Mutating a minibinder against an archaeal DUF424 domain-containing protein

The target is a DUF424 domain-containing protein from Archaea.

Target sequence: MMYLKIHDGKGGKVVAVCDRELIGKVLEEGDVFIDLDKYRGFYIGDISDDGAVREALKSFDSANLVGERAVNVALHMNLAEKGDIMYINTTPYIQLYRIEGGEGV

Starting binder: GYQTIYVKEDDDTVVAYDYELIDRNGVLVLKLESIEDVPASSVAEKDINERESGKPIIFKSPDGEYITLLIERKPR

Predicted structure:
Amino acid sequence: MMYLKIHDGKGGKVVAVCDRELIGKVLEEGDVFIDLDKYRGFYIGDISDDGAVREALKSFDSANLVGERAVNVALHMNLAEKGDIMYINTTPYIQLYRIEGGEGV
Amino acid sequence: GYQTIYVKEDDDTVVAYDYELIDRNGVLVLKLESIEDVPASSVAEKDINERESGKPIIFKSPDGEYITLLIERKPR
């Protein structure tokens, strides 16, 4: 299961997805970190399965995905390739944006 | 090409995040390339982003995309 939150604001539709077990953790590698305790309000909305996350990812201005399950949904939808995935320690994460204009097809 | 996000660290220093957006099937994927300190005096104040408690930074790229910065660098 994953946390899914959809934001509407100045950045348009932002889809935030985080594997459920990662919430409350600080992911660290060397000098860098992602603080998923500080950022719980960004991710905590609905508890969702792969299907619900897939539906949310059909339309977005941006998407922020943290964790193996969340990232795998994007990979299965061909939104990104395995070589595009960034890691912090052993945890994958990826950030996606819709191309402005009609040339994105 | 690489672009840069500047985030305030203290009165004298900002952190420069160099990134690129890679086109995959009409979707841009953010790839961070480097993170380094630069003097705050070398960056226009209007270009310096500040973190708010509990919120990732959202900034507008030159291409018009609103980018969220989740990665943080530990203070030196």

Every structure and binding effect described here is computed, and nothing has been measured.

1. R to K at position 24 and I to T at position 71 have a negative predicted effect relative to the starting binder, the first incumbent. On binder strand 2, K24 keeps the salt bridge to target D84 and adds one to E81, but stops packing against D84. In a loop, T71 still meets target V32, I34 and Y93, offering this hydrophobic patch a smaller, more polar side chain. Either mutation could be responsible.

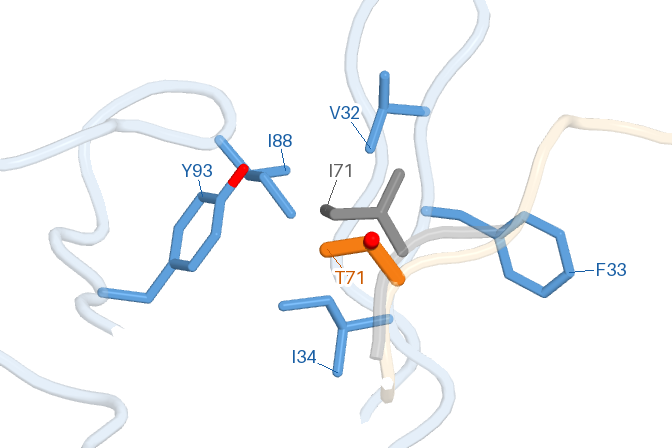
I to T at position 71 beside target V32, I34 and Y93, with the old side chain gray, the new one orange and target residues blue. Only one of the repeated predictions is pictured each time, with dashes for its possible hydrogen bonds; only those that persist from model to model count as bonds in the text.

2. With I to D at position 67, the predicted effect is neutral, and the incumbent stays. On binder strand 5, I67 lies against target Y97, whereas aspartate only grazes V14, S62 and N64. That hydrophobic contact seems dispensable here, though small gains elsewhere, such as binder V29 reaching target A80, may compensate.

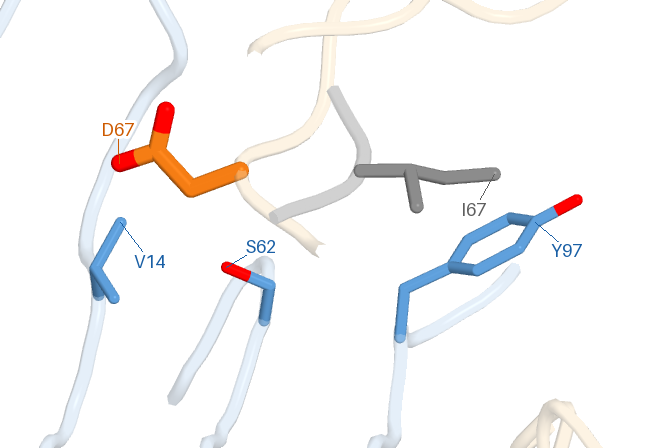
I to D at position 67, with target V14, S62 and Y97.

3. Next come K to G at position 31 and L to T at position 32, and the predicted effect is negative. On binder strand 3, K31 hydrogen bonds to the backbone of target G83 and D84, while L32 rests on M86. Both replacements merely brush M86. Lost contacts and glycine's poor fit in strands are plausible causes.

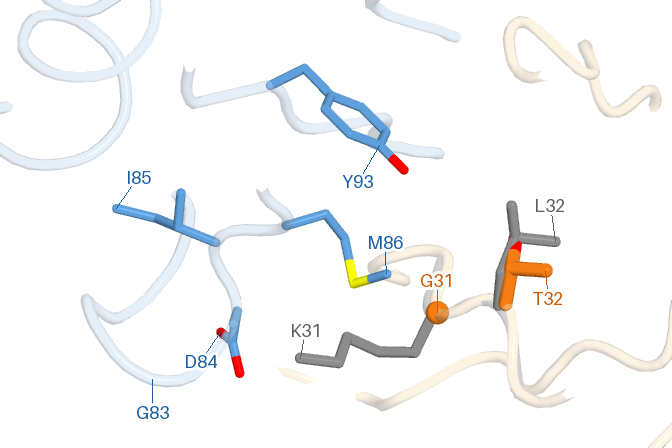
K to G at position 31 and L to T at position 32, with target G83, D84 and M86.

4. R to N at position 24 plus K to Y at position 31 gives an essentially neutral predicted effect. Binder N24 trades the salt bridge with target D84 for a hydrogen bond to the L79 backbone. Y31 gives up the lysine's hydrogen bonds and hardly reaches target M86. Evidently neither positive charge is indispensable, but the variant is not kept.

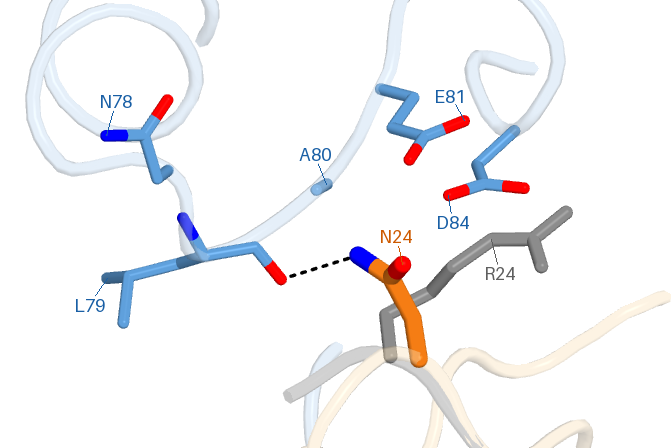
R to N at position 24, with target L79, E81 and D84.

5. The predicted effect of I to H at position 35 with G to A at position 54 is negligible. On binder strand 3, H35 makes fuller contact with target V32 than isoleucine does. Loop residue 54 stays at the fringe of target K38 and Y39. Both sites look peripheral, and the incumbent stands.

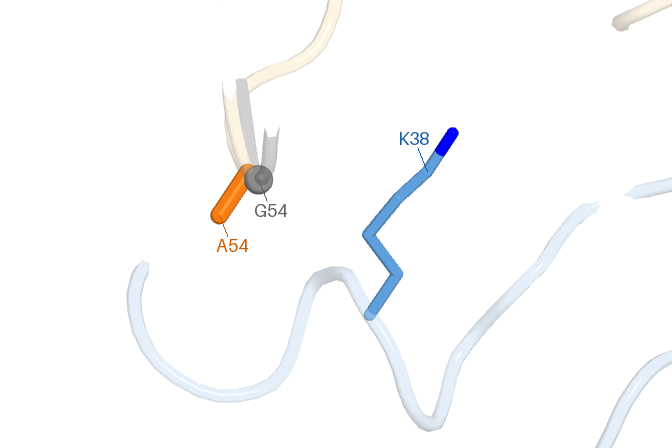
G to A at position 54, with target K38.

6. L to Y at position 28 and Y to P at position 66 have a positive predicted effect, making this the incumbent. On binder strand 3, Y28 preserves the backbone pairing with target Y97 and offers Y97 and I99 a broader, aromatic surface. On strand 5, residue 66 exchanges target K10 and G11 for V14 and D61, and its backbone hydrogen bonds to S62. Proline's rigidity may help, but the two contributions cannot be separated.

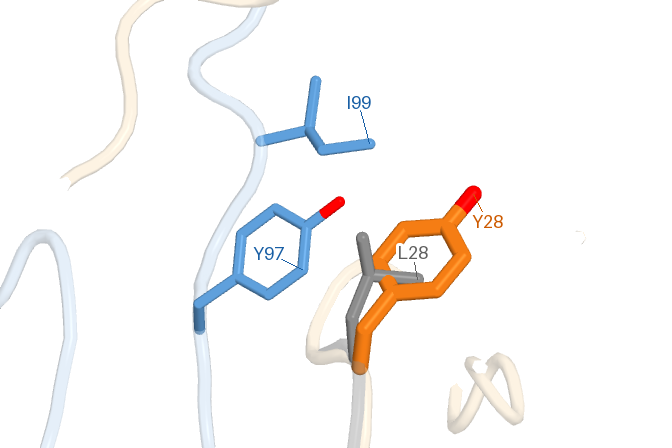
L to Y at position 28, with target Y97 and I99.

7. For L to I at position 70 alone, the predicted effect is negative. In the incumbent, this binder loop leucine nestles among target I34, V66, Y93 and Q95. Isoleucine keeps I34 but swaps the others for Y39 and N64. Since the two are isomers, shape is the likely issue: branching nearer the backbone seems to fit this pocket less well.

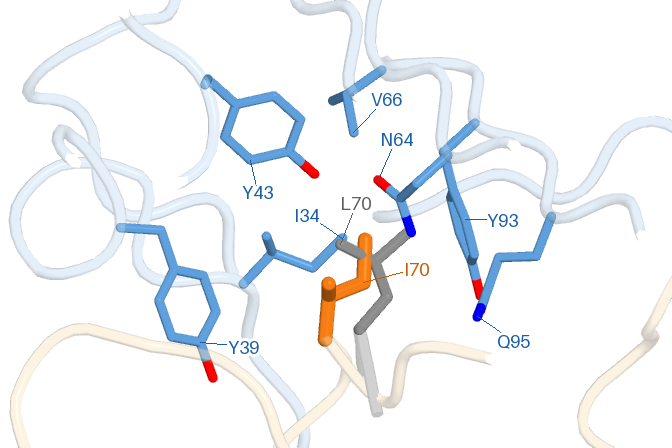
L to I at position 70, with target I34, Y39, N64, V66, Y93 and Q95.

8. K to R at position 60 has no appreciable predicted effect. On binder strand 4, the lysine only skims target K10 and G11, and the arginine finds no stable partner. Trading one positive side chain for another does little when neither engages the target, and the incumbent remains.

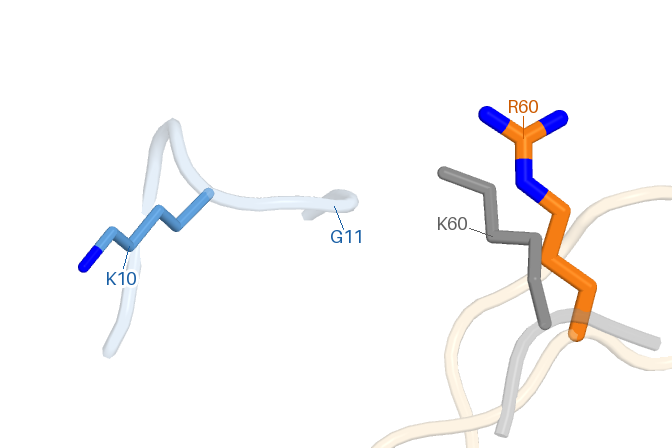
K to R at position 60, with target K10 and G11.

9. Combine K to L at position 31 with P to L at position 66, and the predicted effect is strongly negative. Binder L31 cannot make the side-chain hydrogen bond to target G83. L66 touches more of the target, including G11 and G12, yet loses the backbone bond to S62, while binder L70 slips off target V66 and Y93. Variant 4 tolerates losing K31, so I suspect the proline replacement, though this pair cannot prove it.

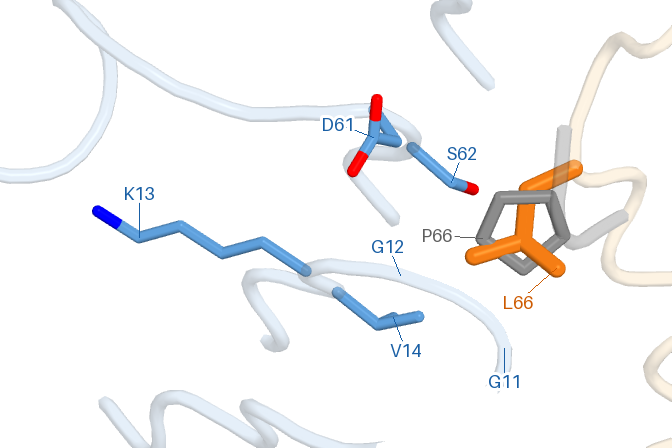
P to L at position 66, with target G11, G12, V14, D61 and S62.

10. Y to E at position 28, together with I to V at position 71, has a negative predicted effect. Binder E28 retains backbone pairing with target Y97 but no longer packs against it. V71 keeps target V32, I34 and Y93 with one carbon fewer. The missing packing on Y97 is the clearer change, although a looser fit at 71 could contribute.

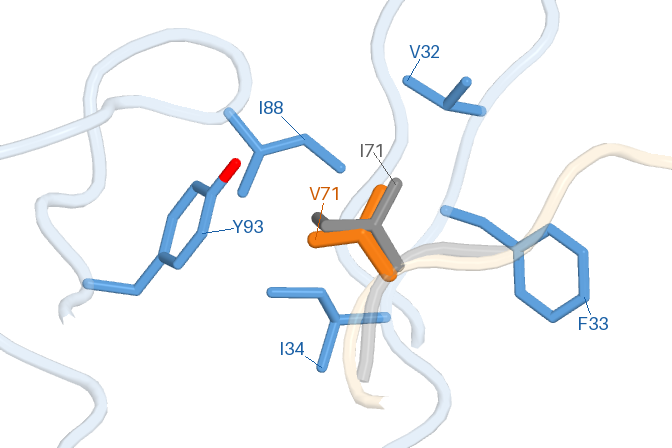
I to V at position 71, with target V32, I34 and Y93.

11. The predicted effect is negative for V to E at position 27 with E to I at position 65. On binder strand 3, V27 sits against target L96, a hydrophobic contact that glutamate abandons. On strand 5, I65 removes a negative charge near target D61 and still touches Y97, but binder I67 loses Y97. Any electrostatic relief is apparently outweighed by lost packing.

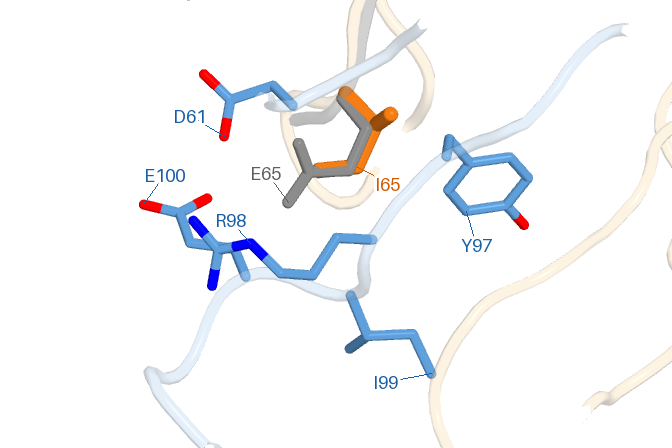
E to I at position 65, with target D61 and Y97.

12. Y to R at position 28 and I to T at position 71 produce a roughly neutral predicted effect, so neither is kept. Unlike glutamate, binder R28 packs against both target Y97 and I99, and it adds a hydrogen bond to Y97. T71 loses target I34 but hydrogen bonds to Y93. Threonine is therefore tolerable in this combination, perhaps because new polar contacts offset reduced packing.

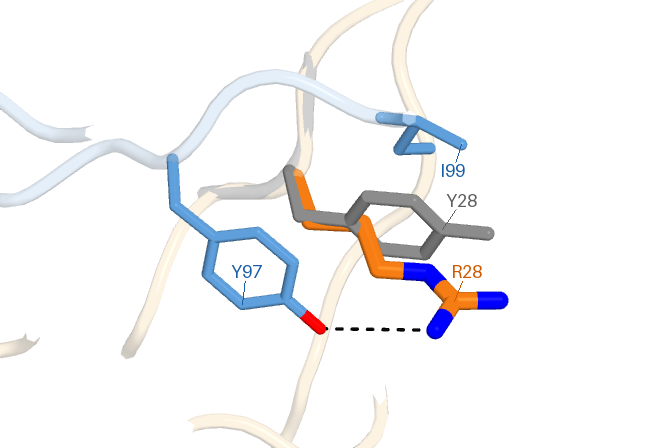
Y to R at position 28, with target Y97 and I99.

13. With I to L at position 35 and L to D at position 70, the predicted effect is negative. Binder L35 settles against target V32. D70 hydrogen bonds to target Y43, N64 and Y93 but loses V66 and Q95. Those bonds probably fail to repay the cost of putting a charge in a largely hydrophobic pocket. Variant 7 also points toward position 70, though L35 is never tested alone.

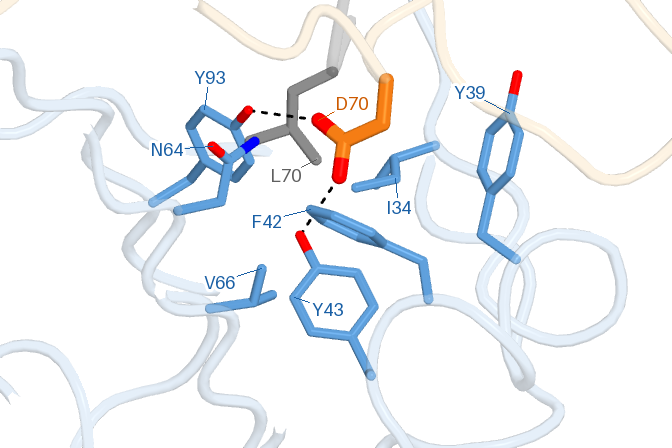
L to D at position 70, with target I34, Y43, N64, V66 and Y93.

14. D to E at position 63 plus E to Q at position 65 yields a positive predicted effect, and both join the incumbent. Binder loop residue D63 scarcely reaches target Y97 and I99, whereas the longer glutamate packs against both and hydrogen bonds to Y97. Q65 removes the like charge beside target D61, packs against D61, Y97 and R98, and hydrogen bonds to the R98 backbone. Better reach and reduced repulsion may both matter.

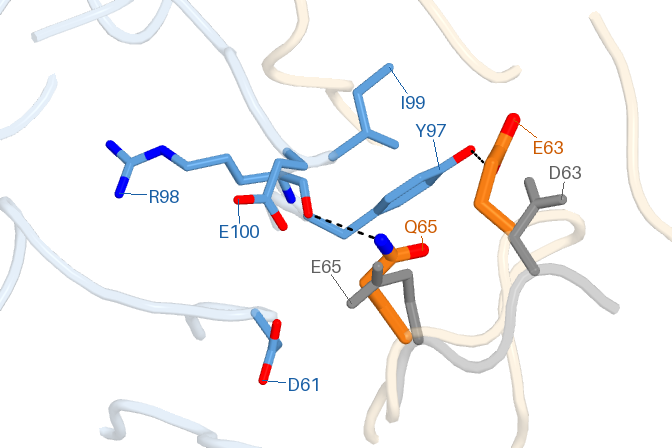
E to Q at position 65 and D to E at position 63, with target D61, Y97, R98 and I99.

15. R to H at position 24 and K to R at position 31 carry a negative predicted effect. Binder H24 forfeits salt bridges to target E81 and D84, instead lying along L79, A80 and E81 and bonding to the N78 backbone. R31 keeps target M86 but loses the G83 hydrogen bond. Variant 4 gives up similar interactions without penalty, so these losses do not fully explain the result.

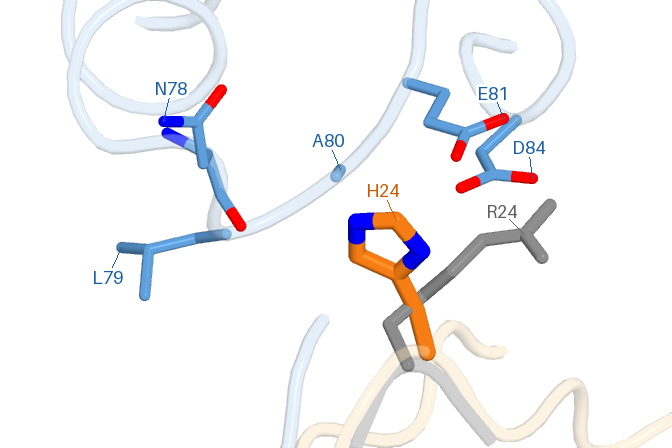
R to H at position 24, with target N78, L79, A80, E81 and D84.

16. K to R at position 60 returns on the current incumbent, and the predicted effect is positive, so it is carried forward. Binder K60 has no lasting contact, while R60 packs against target G11 and hydrogen bonds to its backbone. The contrast with variant 8 suggests that the intervening mutations at 63 and 65 help place the arginine within reach.

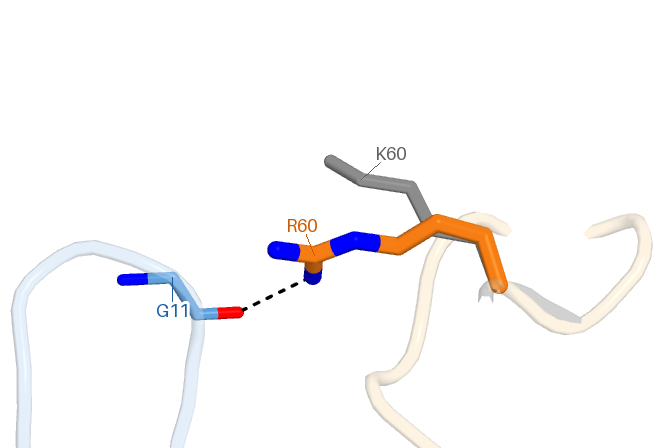
K to R at position 60, with target G11.

17. For Q to E at position 65 with I to A at position 67, the predicted effect is strongly negative. Binder E65 restores the like charge near target D61, and its hydrogen bond moves from the backbone of R98 to that of E100. A67 loses target Y97, as does binder E63. Since variant 2 tolerates losing I67, the charge is a reasonable suspect, although weakened packing around Y97 may compound it.

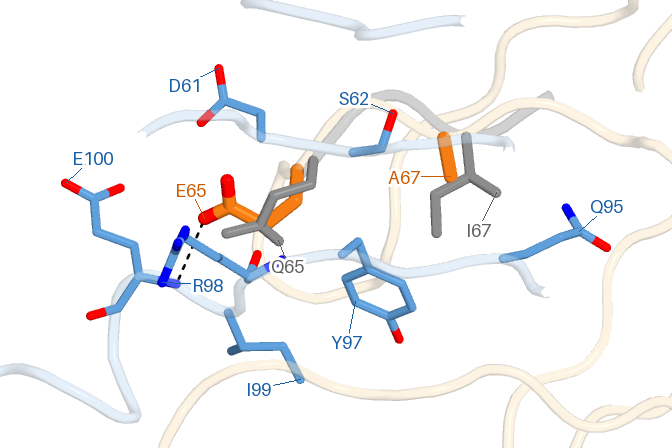
Q to E at position 65 and I to A at position 67, with target D61, Y97, R98 and E100.

The best design overall is variant 16, with predicted binding far better than the start and a confidently modelled interface. It carries L to Y at position 28, K to R at position 60, D to E at position 63, E to Q at position 65 and Y to P at position 66.

Final binder: GYQTIYVKEDDDTVVAYDYELIDRNGVYVLKLESIEDVPASSVAEKDINERESGKPIIFRSPEGQPITLLIERKPR

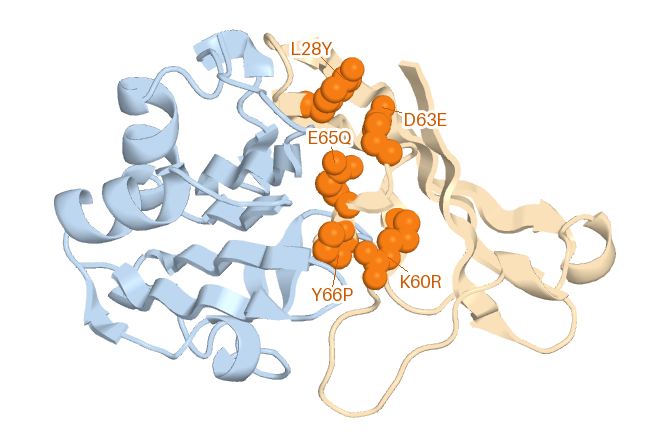
The whole final complex, with the target pale blue, the binder pale orange and side chains that differ from the start as orange spheres.

So what does this target want? The predictions favor a binder strand whose positions 28 and 30 pair with the backbone of target Y97 and Q95, with hydrophobic valines at 27 and 29 against L96. Binder position 28 suits a large side chain that covers target Y97 and I99, such as tyrosine or arginine. Nearby, the favored binder combination is glutamate at 63 reaching Y97, neutral glutamine at 65 beside D61, proline at 66 against V14, and arginine at 60 bonding to the G11 backbone.

Further along, the models favor leucine at binder position 70 in the pocket of target I34, V66, Y93 and Q95. Isoleucine at 71 is a sound choice against V32, I34 and Y93, and binder E72 and K74 pair with the backbone of target F33 and D31. Binder R24 and K31 suit the region from target E81 to D84, though the evidence that they are needed is mixed.

The predictions argue against isoleucine at 70 and, less conclusively because these mutations come in pairs, against acidic residues at 27, 28, 65 or 70 and leucine at 66. Extra hydrogen bonds or a wider footprint are not expected to help reliably when they displace well-fitted packing.